Mutational analysis of a minibinder against a DUF982 domain-containing protein

The target was a DUF982 domain-containing protein from Phyllobacteriaceae.

Target sequence: MRERIVSAAIQYQGVTISLPLPARHAQVLHCAEQFLPEQALPTVCQGFLTSEGRFVNRVQARQIAFVAGQEPKTTGNERDLFSEDLW

Starting minibinder sequence: QSILFIFIDAKYLNSKIEELLERIIEAAENSGIDRIIIIFPLSKGASEEDLEKIRKILEKAEELIKKKKIELKYRLYYGRSFEEIQKKV

This is the structural model for those sequences.
Amino acid sequence: MRERIVSAAIQYQGVTISLPLPARHAQVLHCAEQFLPEQALPTVCQGFLTSEGRFVNRVQARQIAFVAGQEPKTTGNERDLFSEDLW
Amino acid sequence: QSILFIFIDAKYLNSKIEELLERIIEAAENSGIDRIIIIFPLSKGASEEDLEKIRKILEKAEELIKKKKIELKYRLYYGRSFEEIQKKV
Repeated sequence: MRERIVSAAIQYQGVTISLPLPARHAQVLHCAEQFLPEQALPTVCQGFLTSEGRFVNRVQARQIAFVAGQEPKTTGNERDLFSEDLW
Repeated sequence: QSILFIFIDAKYLNSKIEELLERIIEAAENSGIDRIIIIFPLSKGASEEDLEKIRKILEKAEELIKKKKIELKYRLYYGRSFEEIQKKV
């Protein structure tokens, strides 16, 4: 069974925050702005949750999506995955 | 769109986790979130120390949620299909 990209997420100090599909990173970040210290926001890692429940960054996520056959549609970025690429 | 997912790895915890939880729960009430799902990934196994940390975190979360309009749920996640967990909430 192939691991695949499931949802947009961010990670801060070992804690991963996500919202249900079809939320994108803008919504996840807007949610996190309500409870993270302002100085923490530049340090969050934006990425994705996978079907195995692990957090991966945008570069890892692009490779996972490609291998799983989740062809990114288009943001023009060849290195990073964006949630707009998948939903 | 009232659900917040929080993943907490019991193998990487410090005293700041309780402070973060307090901020999240207070902000969630003000933001119209009515359900928080805390997920503890344990696919690499759980020691008794890990389970005791989880118990303390949940005890704190239940205390913080008391008398708030937020449903708190948790799940010990031993792995296989996280996607199913997201769809059921």

All structures and binding outcomes described here were predicted by computation, and none came from measurement.

(1) The binder bearing I24F was predicted to underperform the starting sequence, which served as the first working design. Ile24, in the binder's first helix, had rested against target Phe35. Phenylalanine also reached target Val15, Ile17 and Leu36, but binder Ile6 and Leu20 lost their contacts with Ile17 and Val15, respectively. The larger ring may have displaced its neighbours from this hydrophobic patch.

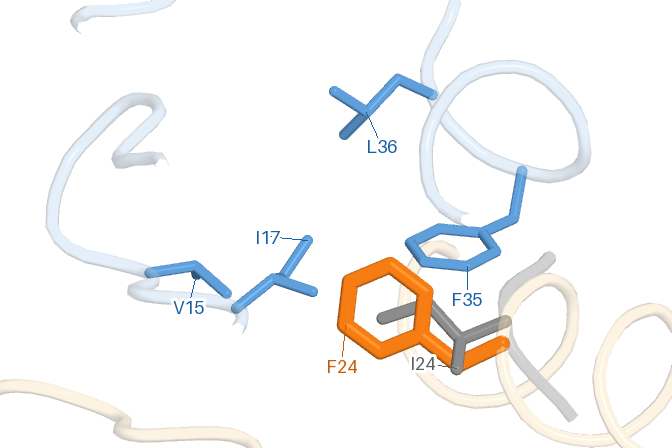
The I24F site, with the old side chain in gray, the new one in orange, and target Val15, Ile17, Phe35 and Leu36 in blue. Only one of the repeated predictions is pictured each time, with dashes for its possible hydrogen bonds; some don't hold up in repeat predictions, and the text doesn't count them.

(2) Carrying F5L, the binder was predicted to bind like the working design. Phe5, in the binder's first strand, had formed a backbone hydrogen bond with target Ser18 and lain against Ser18, Leu19 and Pro20. Leucine kept only the Ser18 interactions. New contacts elsewhere, including binder Leu4 with target Phe35, may have offset the loss, but the mutation was not retained.

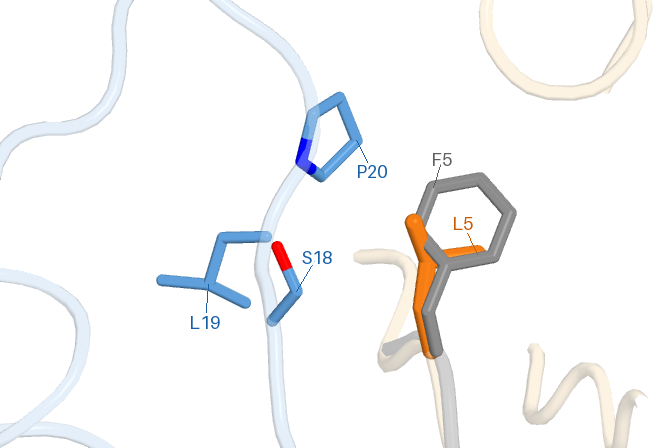
F5L beside target Ser18, Leu19 and Pro20.

(3) Introducing L4F into the binder greatly decreased its predicted affinity. Leu4, in the first strand, had only grazed target Ile17, Ser18, Leu19 and Cys31, and the mutant could not be placed reliably on the target. Light contact apparently did not mean that there was room for an aromatic ring.

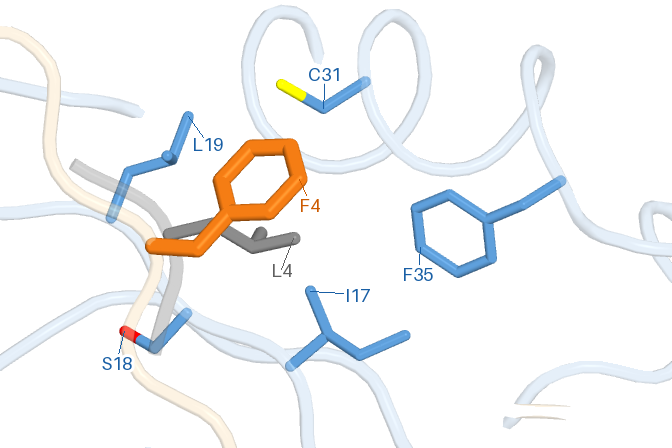
L4F with target Ile17, Ser18, Leu19, Cys31 and Phe35.

(4) As a result of I24K, much of the predicted affinity was lost. Binder Ile24 had met target Phe35, whereas the lysine candidate yielded no dependable complex, probably because a charge is costly to bury in a nonpolar patch. Together with I24F, this suggested a need for a hydrophobic side chain of moderate size.

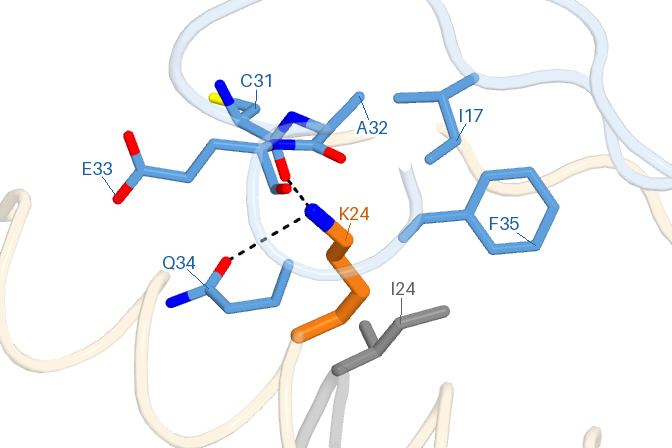
I24K near target Ile17, Cys31, Gln34 and Phe35.

(5) The candidate bearing F5Q fell short of the working design in predicted binding. Glutamine preserved the backbone hydrogen bond to target Ser18 but made none of the ring's packing contacts with Ser18, Leu19 and Pro20. Since leucine had been tolerated, the strand pairing seemed to benefit from some nonpolar support, which need not be aromatic.

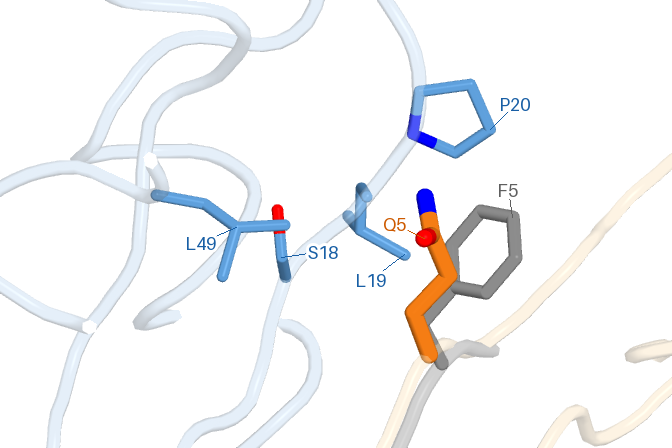
F5Q with target Ser18, Leu19, Pro20 and Leu49.

(6) With I6S, the binder was expected to bind far more weakly than the working design. Ile6, in the first strand, had leaned on target Ile17, and with serine no binding arrangement could be assigned with confidence. A small polar residue may have deprived the strand of hydrophobic support, either at the interface or within the binder's own fold.

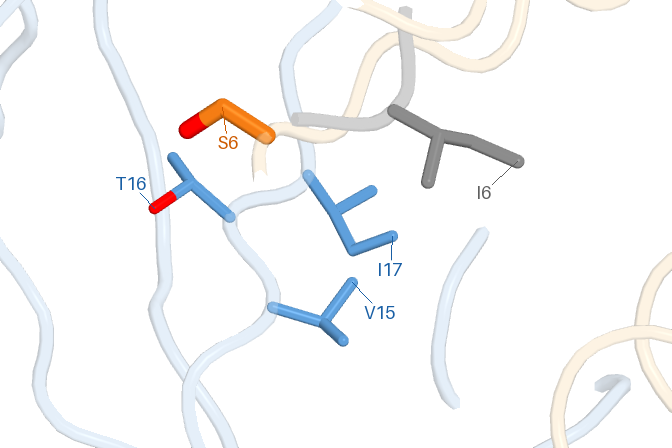
I6S alongside target Val15, Thr16 and Ile17.

(7) Introducing F5I decreased the computed affinity for the target. The well-defined association of binder Phe5 with target Ser18, Leu19 and Pro20 gave way to an uncertain placement. Isoleucine matches leucine in size and nonpolar character, so its branching next to the backbone was a plausible cause of the difference.

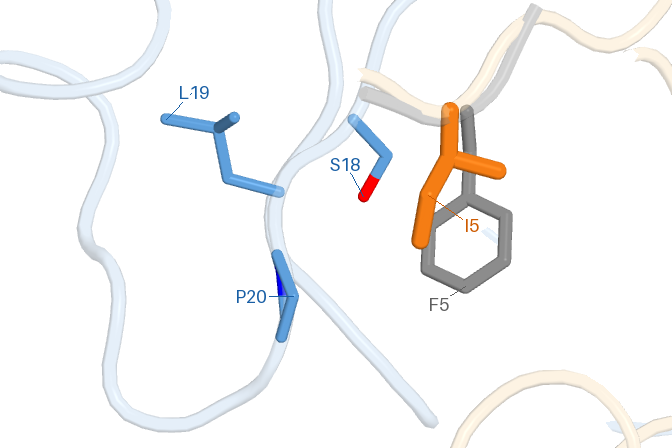
F5I beside target Ser18, Leu19 and Pro20.

(8) As a result of F5V, predicted affinity fell. This candidate also lacked a reliable bound structure, so the fate of the contacts with target Ser18, Leu19 and Pro20 could not be followed. Valine shares isoleucine's β-branch, strengthening the inference that this shape suited position 5 poorly, although it is generally favorable in strands.

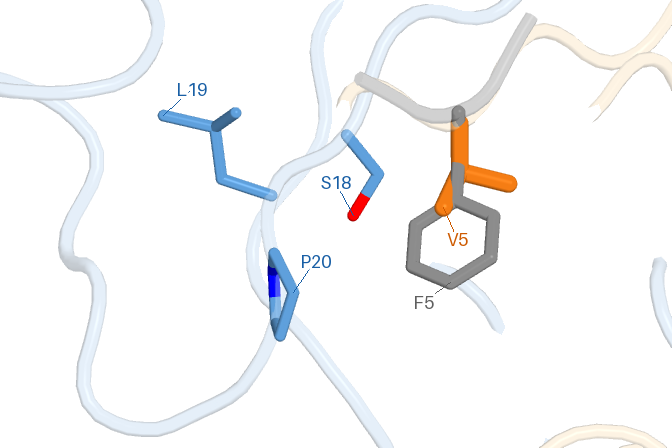
F5V beside target Ser18, Leu19 and Pro20.

(9) The binder bearing Q1S outperformed the working design, still the starting sequence, in predicted binding. Neither residue at the binder's N-terminus touched the target consistently. Elsewhere, binder Ile17 gained a contact with target Val15, while binder Ile6 lost its contact with target Ile17. These shifts did not clearly explain the gain. Q1S was carried forward.

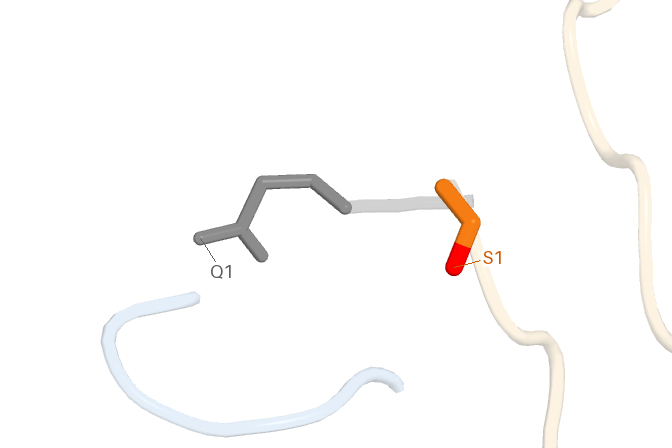
The Q1S site, with no target residue close enough to be drawn.

(10) Carrying F7V and Y77H, the binder was predicted to bind better than the working design. In the first strand, Val7 preserved phenylalanine's backbone hydrogen bond to target Thr16 and its packing against Thr16 and Leu49, so the ring appeared dispensable. In the third strand, Tyr77 had rested on target Glu52, whereas His77 only brushed Ser51 and Glu52. The contacts offered no evident reason for the improvement, and neither mutation could be credited alone. Both were retained.

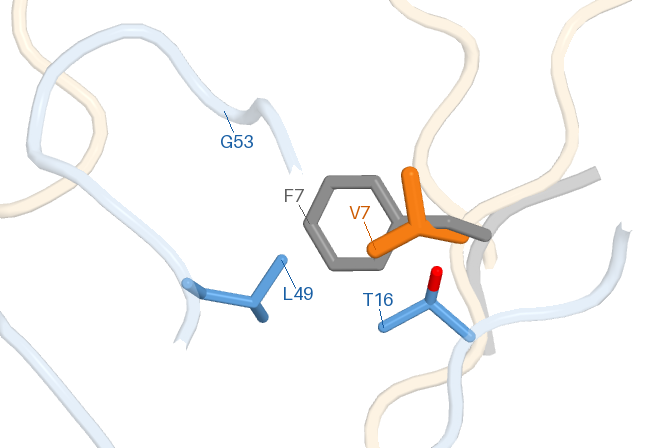
F7V with target Thr16, Leu49 and Gly53.

(11) Introducing R80N increased the binder's modelled affinity. Arg80, in a binder loop, had scarcely reached target Ser51. Asparagine formed hydrogen bonds with Ser51 and the backbone of target Met1 and Arg2, and also packed against Glu52. Its short amide, both donor and acceptor, probably suited this polar site better than a long charged chain. Binder Leu4, Leu20 and Pro41 also gained contacts with target Phe35, Tyr12 and Gly53, respectively. R80N joined the working design.

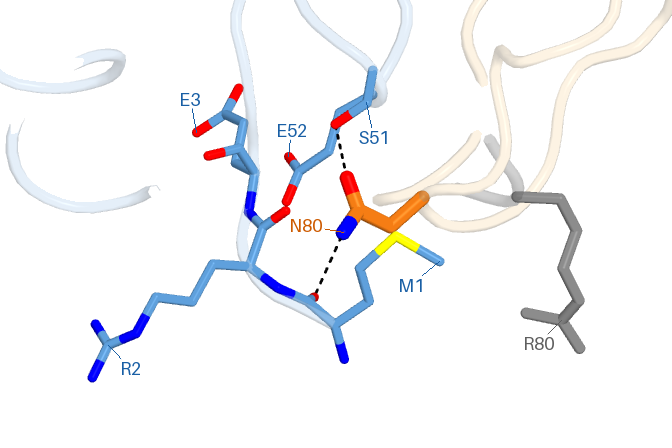
R80N among target Met1, Arg2, Glu3, Ser51 and Glu52.

(12) As a result of S31G, the binder lost predicted affinity. Ser31, in the first helix, had both hydrogen-bonded to and packed against target Gln34, which glycine hardly touched. Binder Leu4 also parted from target Phe35. Reduced packing and glycine's tendency to loosen helices could each have contributed, and serine was kept.

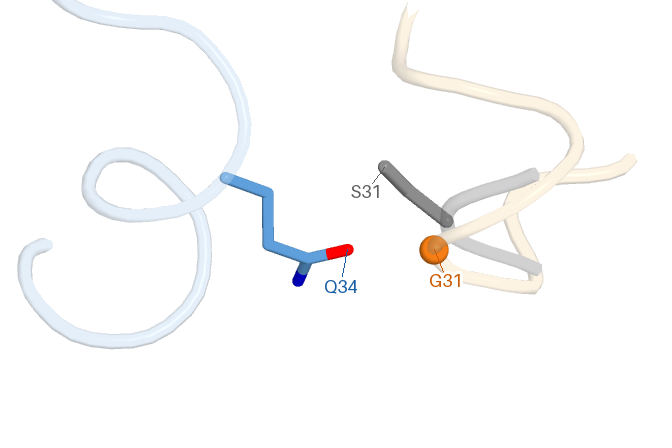
S31G next to target Gln34.

(13) The candidate bearing A27R was predicted to surpass the working design. Arginine, like the alanine it replaced in the first helix, lay against target Phe35, while binder Ser31 lost its hydrogen bond to target Gln34. The longer side chain may have covered the aromatic ring more fully, although it found no new partner to explain the gain. A27R was adopted.

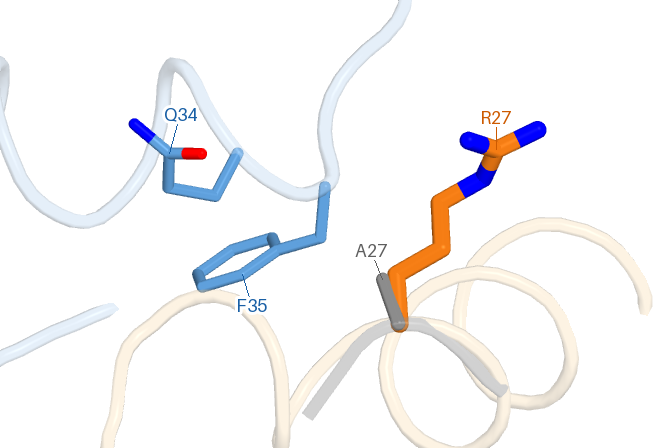
A27R with target Gln34 and Phe35.

(14) With I17A and S31A, the binder was expected to bind about as well as the working design. In the first helix, Ala17 largely gave up isoleucine's packing against target Gly14 and Val15. Ala31 still met target Gln34 but lacked serine's hydrogen bond to the backbone of target Cys31. Binder Val7 and His77 also lost contacts, perhaps balanced by new ones from binder Tyr12 to target Gly14 and from binder Gln86 to target Ser7. The mutations' effects could not be separated, and neither was kept.

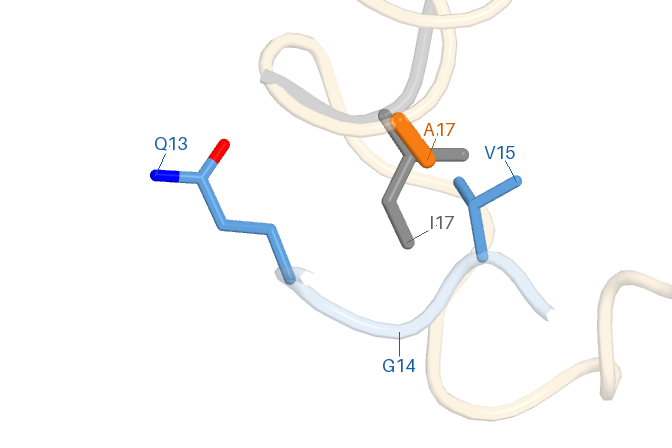
I17A near target Gln13, Gly14 and Val15.

(15) Introducing F82W left the predicted affinity essentially unchanged. In the binder's third helix, tryptophan covered the same target residues as phenylalanine: Val6, Leu49, Ser51 and Gly53. The backbone hydrogen bond to Ser51 disappeared, as did the contact of binder Glu83 with Val6. The patch appeared to accept a larger ring without rewarding it, and Phe82 remained.

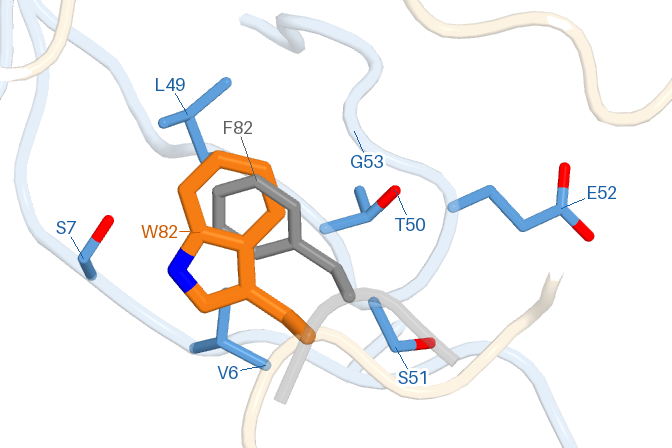
F82W with target Val6, Leu49, Ser51 and Gly53.

(16) As a result of I6V, computed affinity was neither appreciably gained nor lost. Binder Ile6 by now only skimmed target Val15 and Thr16, while valine settled against target Ile17. Set beside I6S, this suggested that nonpolar character mattered more than exact length at this strand position. The mutation was not carried forward.

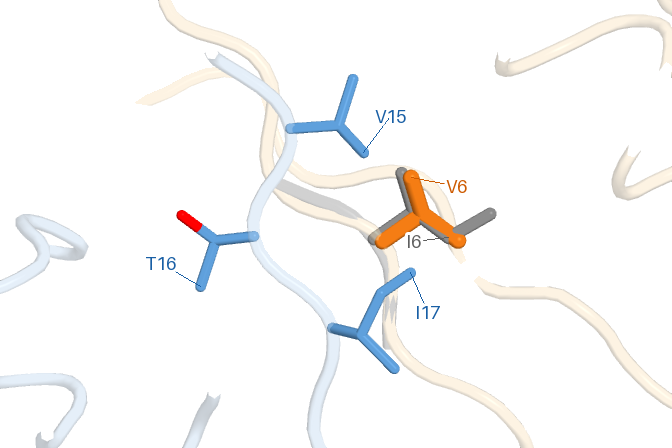
I6V alongside target Val15, Thr16 and Ile17.

(17) The binder bearing Y12D was predicted to perform like the working design. Neither residue at this binder loop position made a lasting target contact, which probably explained why so large a chemical change was tolerated. Binder His77 lost its packing against target Glu52 without evident cost. Tyrosine was kept.

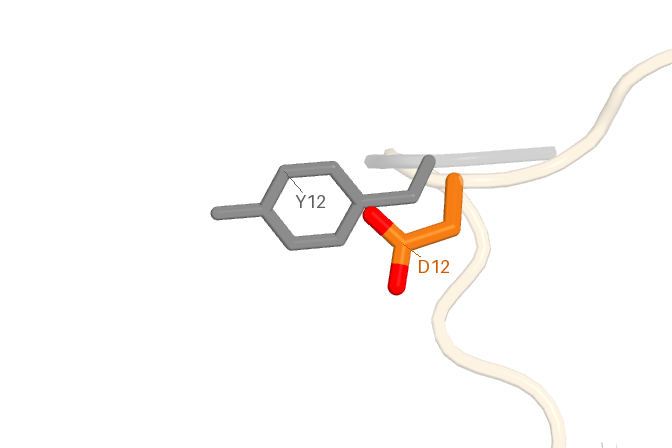
The Y12D site, with no target residue near enough to be shown.

The best design overall was candidate 13, which combined Q1S, F7V, A27R, Y77H and R80N. It was predicted to bind far better than the starting design, through a confidently modelled interface.

Final sequence: SSILFIVIDAKYLNSKIEELLERIIERAENSGIDRIIIIFPLSKGASEEDLEKIRKILEKAEELIKKKKIELKYRLHYGNSFEEIQKKV

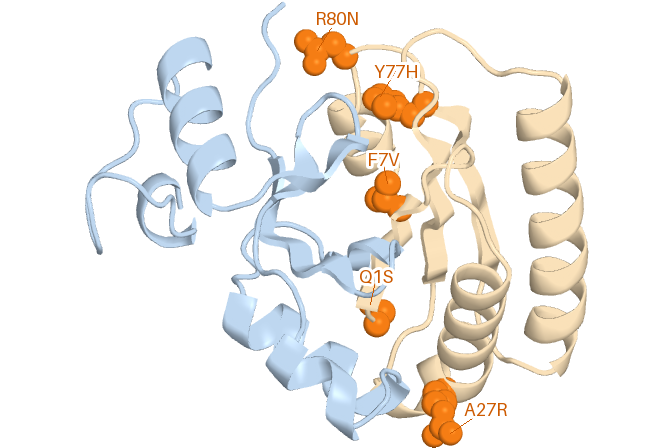
The final complex, with the target in pale blue, the binder in pale orange, and side chains that differ from the start as orange spheres.

Taken together, the predictions favored a binder whose first strand paired with target Thr16 and Ser18 through the backbone at positions 7 and 5, supported by nonpolar side chains. Position 5 accepted phenylalanine or leucine, position 6 isoleucine or valine, and position 7 valine, tested only alongside Y77H. Target Phe35 was best surrounded by binder Leu4, Ile24 and Arg27, with a small residue such as serine at position 31 against target Gln34. Around target Leu49 to Gly53, the favored arrangement was an aromatic ring at binder position 82 and an asparagine at 80 that linked target Ser51 to the target's N-terminal backbone. Binder Glu83 added a salt bridge to target Arg4, although its importance was not tested.

The predictions disfavored phenylalanine at binder positions 4 and 24, lysine at 24, glutamine or β-branched residues at 5, serine at 6 and glycine at 31. The largest predicted losses came from added bulk at 4, polarity at 6 and charge at 24, where medium-sized aliphatic side chains were preferred.